The target was the phage head-tail connector protein from Carnobacteriaceae.

Target sequence: MLTLQDVKLLLGIKSVDRDDLLNLLIKTAETQLMGRLASAGVDAIPDELHYIVVELTVARYNRIGSEGMESESVEGHSAKYRTDDFAPYEKAISAYLTRNTIPKVGVVRFI

Starting minibinder sequence: GSSPSEDEYMSELFPLFLRVFRRFLEKGIDDSEVLKVLEYLPPEMLERMLREVREIEAEARRSSS

Computed backbone of the complex, before any changes:
């Protein structure tokens, strides 16, 4: 998957000037999605969930851009942890995990 | 021990972030956009990153004298 190209297409960005920032956002979204998948034994982002990385990156870039007119220092960056933008995808993630992993404990029926 | 996602963050994302942050800092450009990416990481990853960022800032101040 060429995630950077997909993100740049959706944002309408043709230059490479923002590539480092976009790659940071992509990797961050991938890390967070993998954190949700790894606890269930999935160790790579499946193709059907790849769009989540792309959409989160686009949304986060646009949000940062609207707020990026204001300066923030390193000292102003406290533990401001934002995971609420996964809410639209929680059902898709859960559905994938239900279809593709076996529950950890006590299941006597199989899907 | 660390989780697979934390190891990936340290091995692949961390150098990318630091390269971008250093570029902005050296140019004297507002780096708030780069720092806002950290808002989306778990606090333990954020604290690791901020520790390194603070060291880079301290080095830059010392070498400018």
């Amino acid at each position: 998957m060429l995630t950077l190209q997909d993100v740049k297409l959706l944002l309408g960005i043709k230059s490479v000037d923002r590539d480092d920032l976009l790659n940071l956002l992509i990797k961050t979204a991938e890390t967070q999605l993998m954190g949700r998948l790894a606890s269930a034994g999935v160790d790579a982002i499946p193709d059907e969930l790849h769009y989540i990385v792309v959409e989160l990156t686009v949304a986060r870039y646009n949000r940062i851009g609207s707020e990026g007119m204001e300066s923030e220092s390193v000292e102003g960056h406290s533990a401001k942890y934002r995971t609420d933008d996964f809410a639209p995808y929680e059902k898709a993630i859960s559905a994938y995990l239900t279809r593709n992993t076996i529950p950890k404990v006590g299941v006597v029926r199989f899907i | 021990g660390s989780s697979p996602s934390e190891d990936e963050y340290m091995s692949e994302l961390f150098p990318l972030f630091l390269r971008v942050f250093r570029r902005f800092l050296e140019k004297g450009i507002d780096d708030s956009e780069v720092l806002k990416v950290l808002e989306y990481l778990p606090p333990e990853m954020l604290e690791r990153m901020l520790r390194e960022v603070r060291e880079i800032e301290a080095e830059a101040r010392r070498s400018s004298s």

All structures and binding effects described here were computed estimates, and confirming them would take experiments.

The first step made V20I/V34I in binder helices 1 and 2. The starting design had no reliable placement on the target, so neither valine had assignable contacts. With these mutations, affinity was predicted to fall. The slightly larger isoleucines left the placement uncertain, and the starting design remained the running best.

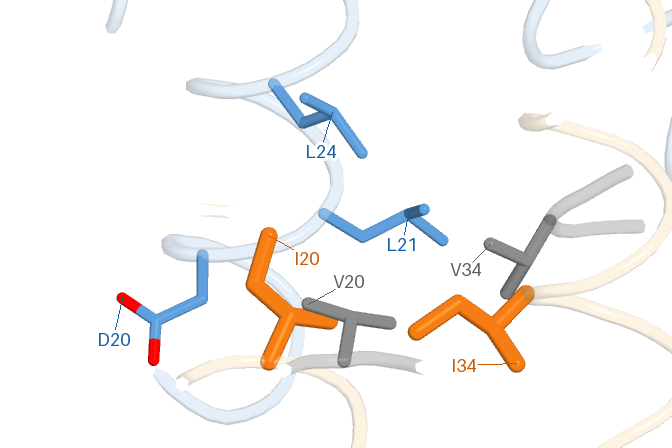
V20I/V34I near target D20, L21 and L24, with old side chains in gray, new ones in orange and target residues in blue. In every panel, a dashed line is a polar contact in that particular model; a bond that most other predictions lack is treated as absent in the text.

L16Y/L35P replaced leucines in the same two helices, again without known partners. Bearing these substitutions, the binder was expected to bind less strongly. No convincing complex emerged. Proline lacks the backbone hydrogen that helices use for hydrogen bonding and may have disturbed helix 2, though the tyrosine could also have been responsible.

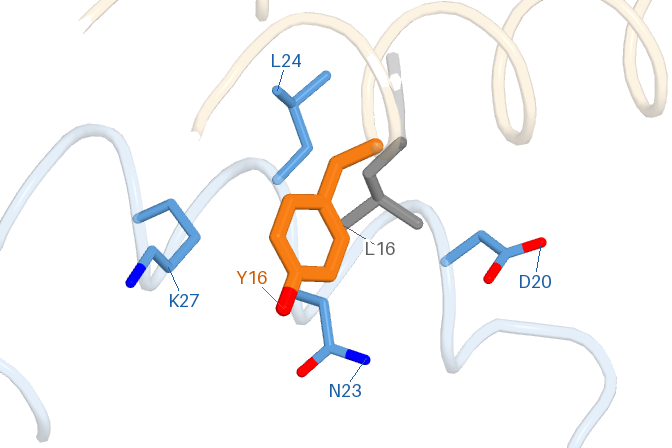
L16Y near target D20, N23, L24 and K27.

L46Q changed a helix 3 leucine whose contacts were likewise unknown. The computed verdict was greatly improved binding, and this became the running best. The binder now had a defined placement, with its Q46 hydrogen-bonded to the backbone of target K80. Unlike leucine, glutamine has an amide tip that can pair with exposed backbone, which probably helped fix the binder's position.

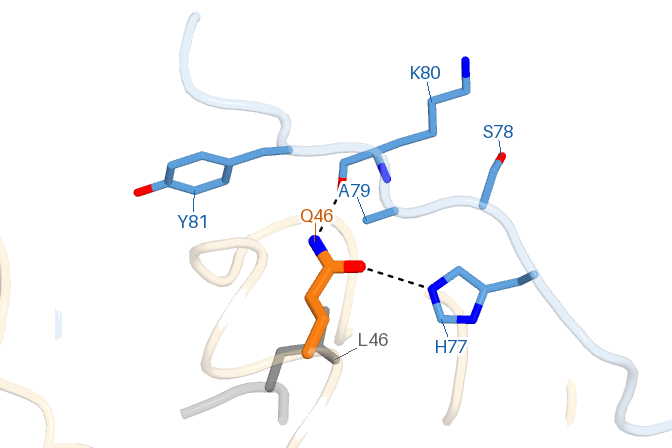
L46Q beside target H77, S78, A79, K80 and Y81.

E39Q altered a helix 2 glutamate that lay against target K80 and R82, joining R82 through a salt bridge and a backbone-to-backbone hydrogen bond. Predicted affinity held about steady, and the mutation was not kept. Glutamine lost the salt bridge but preserved the packing and backbone bond, while binder L38 gained contact with target H77. The charge therefore seemed dispensable.

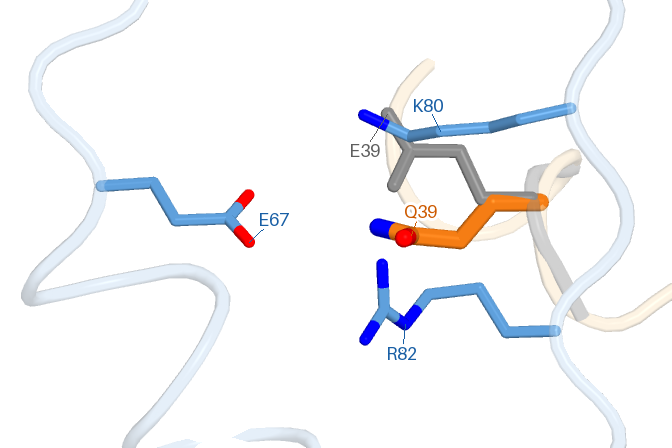
E39Q with target E67, K80 and R82.

L35F/E57D changed residues in helices 2 and 3 that both rested on target V74. The modelled binder bound far less strongly. Its F35 still met V74, but the shorter D57 made no lasting contact. Binder V20 and R23 also stopped packing against target L24 and D20, respectively, suggesting a shift that spread across the interface.

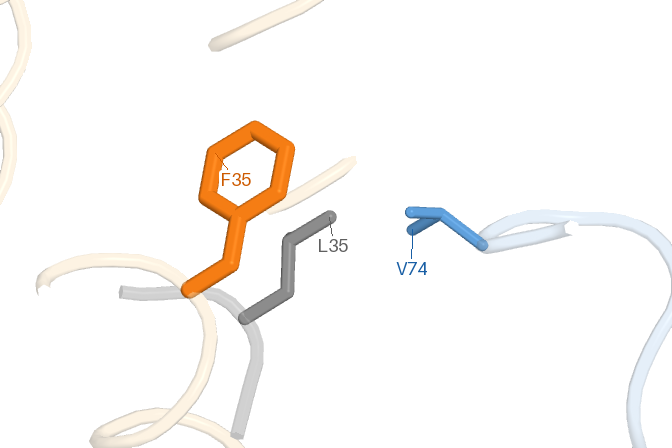
L35F beside target V74.

V34I/L35F/V37A/Q46N came next. Binder V34 had grazed target L21 and L24, L35 had leaned on V74, V37 had packed against L24 and L25, and Q46 had bonded to the K80 backbone. The predicted verdict was sharply reduced binding. Binder F35 added contacts with target H77, but I34 and A37 only skimmed the surface, and N46 lay against target A79 without the hydrogen bond. Shortening the side chains at binder positions 37 and 46 plausibly cost more than was gained.

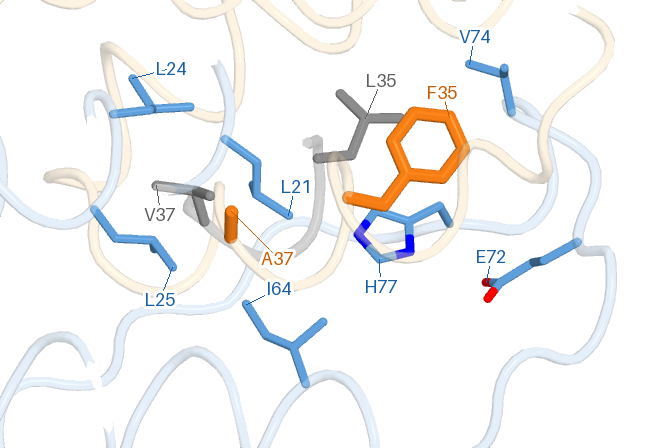
V37A and L35F with target L21, L24, L25, I64, E72, V74 and H77.

E6L/R19Q replaced two charged helix 1 residues that had no persistent target contact. Affinity was expected to stay about level, and the running best stood. Neither new side chain engaged the target, which probably explained the tolerance, although binder R23 stopped packing against target D20.

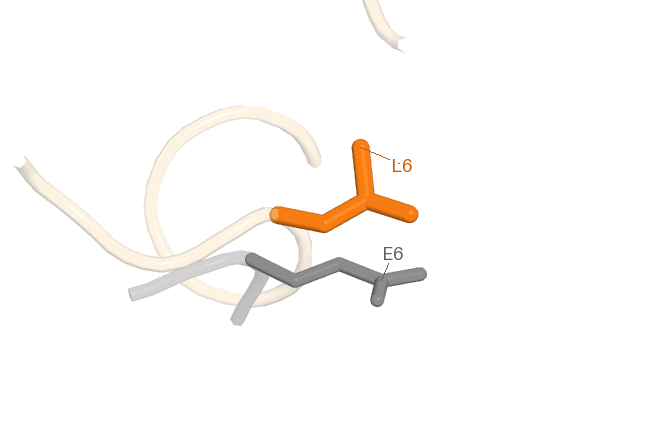
E6L, with no target residue close enough to be drawn.

In S3Q/R23F/Q46L/L50G, binder S3 had brushed target G35, R23 had formed a salt bridge with D20, Q46 had held the K80 backbone, and L50 had rested on H77. This binder was predicted to bind much less strongly, and its placement became uncertain again. Restoring leucine at binder position 46 undid the earlier gain's chemistry, and glycine may have loosened helix 3, but the effects could not be separated.

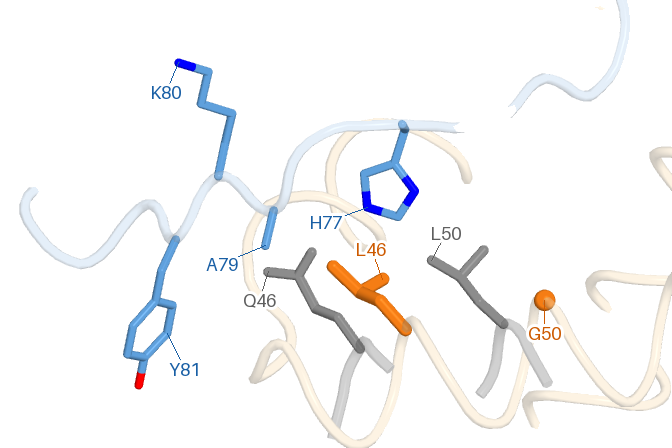
Q46L and L50G, laid onto the earlier design's pose, with target H77, A79, K80 and Y81.

L35M/L41M exchanged the binder leucine on target V74 and a loop leucine lightly touching target T28, Q32 and Y81. The computed verdict was essentially unchanged binding, so neither was adopted. Binder M41 kept the light contacts, while M35 let go of V74, suggesting that this particular contact contributed little.

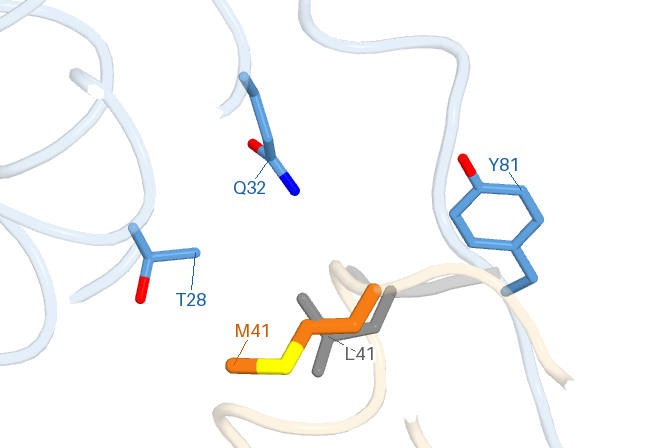
L41M near target T28, Q32 and Y81.

L16I/R23Y changed helix 1, where binder L16 packed against target L24 and K27, and R23 paired with target D20. Predicted affinity fell steeply. Binder I16 and Y23 made only glancing contact with target L24 and D20, respectively, and the salt bridge disappeared. New packing between binder F24 and target L21 apparently could not offset the looser fit.

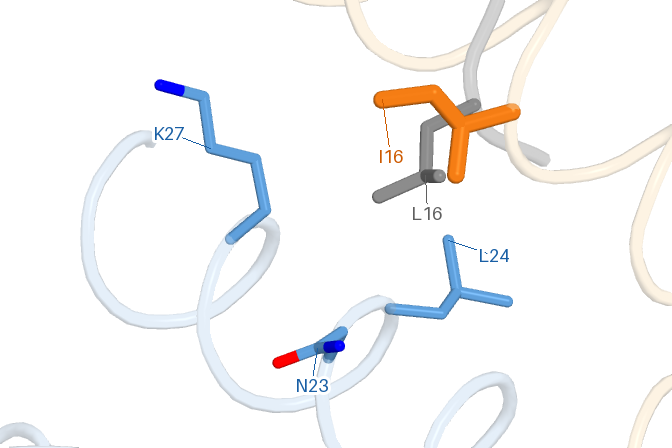
L16I with target N23, L24 and K27.

F21W/E33N/Y40Q/P43F touched all three helices. Binder F21 had rested on target V74, and P43 on Y81. Binder E33 had bridged to target R18 and packed against L21 and I64, while binder Y40 had lain against target R60, R82 and D85, its backbone bonded to Q32. The variant was expected to bind far less strongly. No dependable complex remained, perhaps because so many contacting side chains changed shape at once.

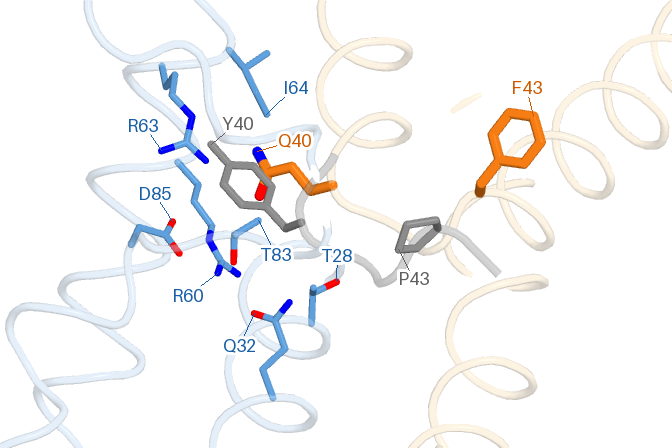
Y40Q and P43F with target T28, Q32, R60, R63, I64, T83 and D85.

P4A/F17E replaced a loop proline lying on target T31, Q32 and G35 and a helix 1 phenylalanine lying on target L24. The modelled verdict was greatly reduced binding. Both positions disengaged, and binder L13 left target T28, although binder E39 and Y40 gained contacts with target R63. Alanine offered less surface than proline, and a charged glutamate was probably a poor partner for leucine.

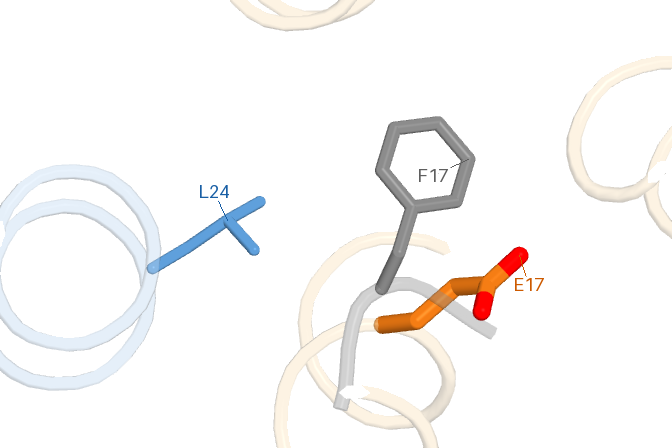
F17E beside target L24.

E6L/L16T/E33P/E39Q followed. Binder E6 had been free of the target, L16 had covered target L24 and K27, E33 had met R18, L21 and I64, and E39 had engaged K80 and R82. Affinity was predicted to rise, and all four mutations entered the running best. Binder L6 stayed unengaged, T16 retained target L24, and P33 grazed L21 and I64. Binder Q39 traded its salt bridge for hydrogen bonds to target E67 and R82. Elsewhere, binder S2, K36 and L38 gained contacts with target R36, E72 and H77, respectively. Since E39Q alone had changed little, the gain probably involved the other mutations or their combination.

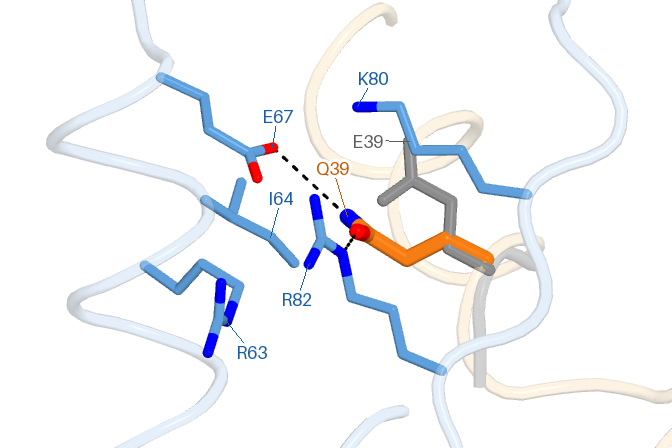
E39Q with target R63, I64, E67, K80 and R82.

In Y40Q/Q46Y/L50M/E57F, binder Y40 had contacted target Q32, R60, R63 and R82, and Q46 had hydrogen-bonded to H77 and the K80 backbone. Binder L50 had covered target V74 and H77, and E57 had brushed V74. The computed binding was much weaker. Binder Q40 kept only target Q32 and R60, and all three new helix 3 residues lost steady contact, suggesting that this helix no longer seated properly.

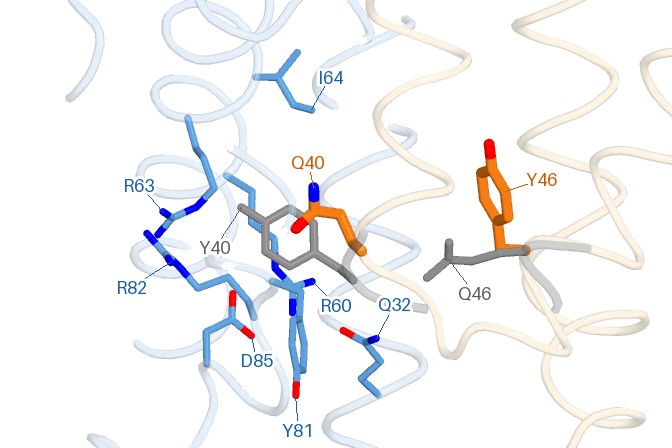
Y40Q and Q46Y with target Q32, R60, R63, I64, Y81, R82 and D85.

Y9L/V20A shrank two helix 1 residues, the tyrosine against target T31 and Q32 and the valine against target D20 and L24. The predicted verdict was reduced binding. Binder L9 merely skimmed T31, A20 lost L24, and binder P4 slipped off T31 and Q32. The smaller side chains probably left gaps along the target helix.

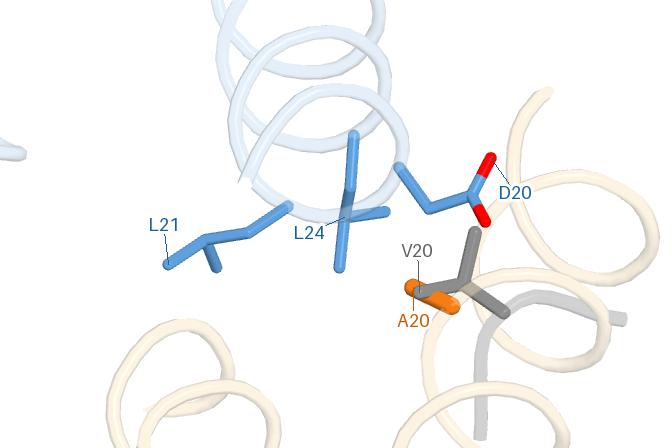
V20A with target D20, L21 and L24.

E12L/R23L replaced helix 1 residues that formed salt bridges with target K27 and D20, respectively. Affinity was expected to hold roughly steady, and the running best was retained. Binder L12 kept the glutamate's packing against target T31, and L23 packed against D20. Exposed salt bridges often add little because water competes for the charges, so packing may have sufficed.

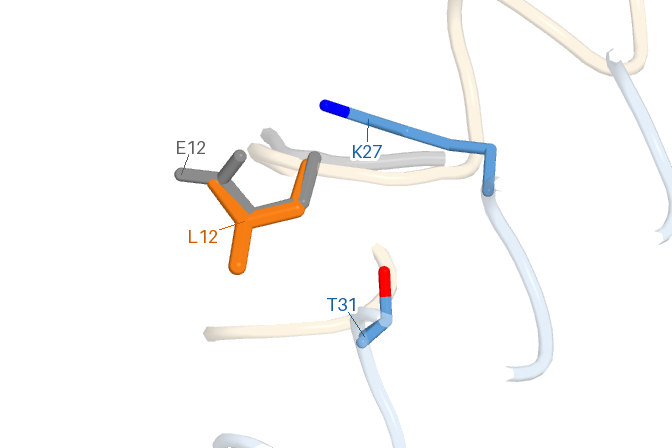
E12L with target K27 and T31.

S2P/L50I changed a serine whose backbone bonded to that of target R36 and the leucine on target V74 and H77. The binder was predicted to bind more strongly, and both mutations joined the running best. Binder P2 only grazed R36, and I50 kept V74 but lost H77, so the contacts did not explain the gain.

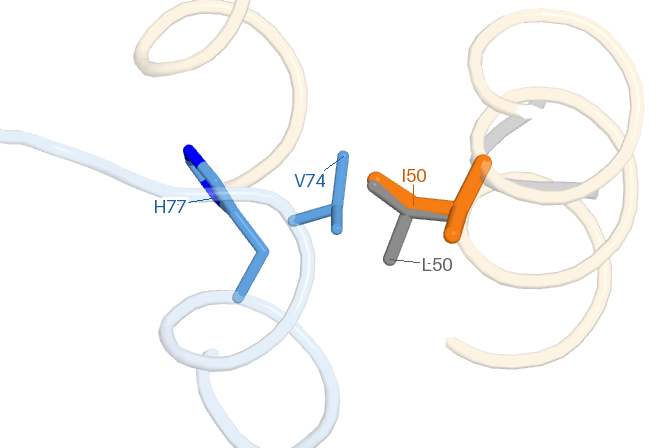
L50I with target V74 and H77.

In P2D/L13W/L35Y/Q39M, binder P2 had brushed target R36, L13 had packed against K27 and T28, L35 had skimmed E72, S73 and V74, and Q39 had engaged K80 and R82. The modelled verdict was markedly reduced binding. Binder W13 added target L24 and a hydrogen bond to T28, Y35 packed on V74, and D2 disengaged. Binder M39 met target H77 but kept only the backbone bond to R82. Binder Y9 and K36 also lost packing against target Q32 and E67, respectively, so the bulky additions may have displaced better contacts.

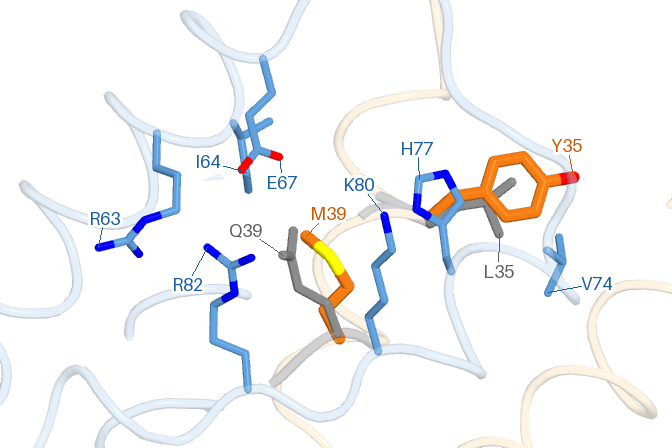
Q39M and L35Y with target R63, I64, E67, V74, H77, K80 and R82.

K36E reversed the charge of a helix 2 lysine that lay along target I64, E67 and E72 and hydrogen-bonded to the backbones of E67 and E70. Predicted affinity fell, and the mutation was discarded. Binder E36 packed against target I64 and M69 but lost both hydrogen bonds. Glutamate could not donate to backbone carbonyls and was probably repelled by this acidic patch.

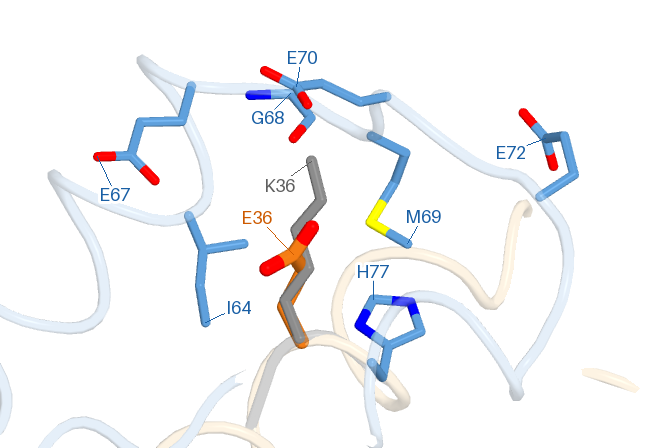
K36E with target I64, E67, G68, M69, E70, E72 and H77.

The best design overall carried S2P/E6L/L16T/E33P/E39Q/L46Q/L50I. It had a confidently modelled interface and was predicted to bind far better than the start.

Final sequence: GPSPSLDEYMSELFPTFLRVFRRFLEKGIDDSPVLKVLQYLPPEMQERMIREVREIEAEARRSSS

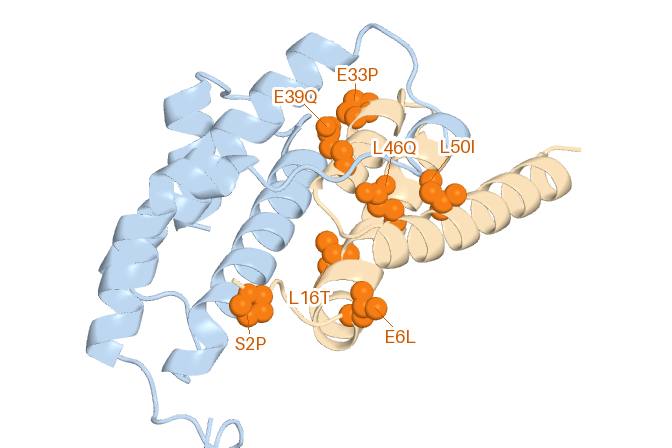
The final complex, with the target in pale blue, the binder in pale orange and side chains differing from the start as orange spheres.

Against this target, the predictions favored two hydrogen-bond donors most clearly: glutamine at binder position 46, reaching the target K80 backbone, and lysine at binder position 36, among the target's acidic residues. Binder position 39 accepted glutamine or glutamate against target R82, while its neighbor Y40 packed against target R60 and R82.

The remaining interface favored well-fitted, largely nonpolar side chains. Binder T16, F17, V20 and V37 surrounded target L24, while binder P4, Y9 and L13 followed the target helix from K27 to G35. Binder P42 and P43 met target Y81, and binder I50 met target V74. The salt bridges of binder E12 and R23 appeared optional.

The predictions disfavored a negative charge at binder position 36 and, on the evidence of combined mutations only, a charge at 17, smaller residues at 4, 9, 20 or 37, aromatic rings at 23 or 35, and replacement of Y40 or Q46.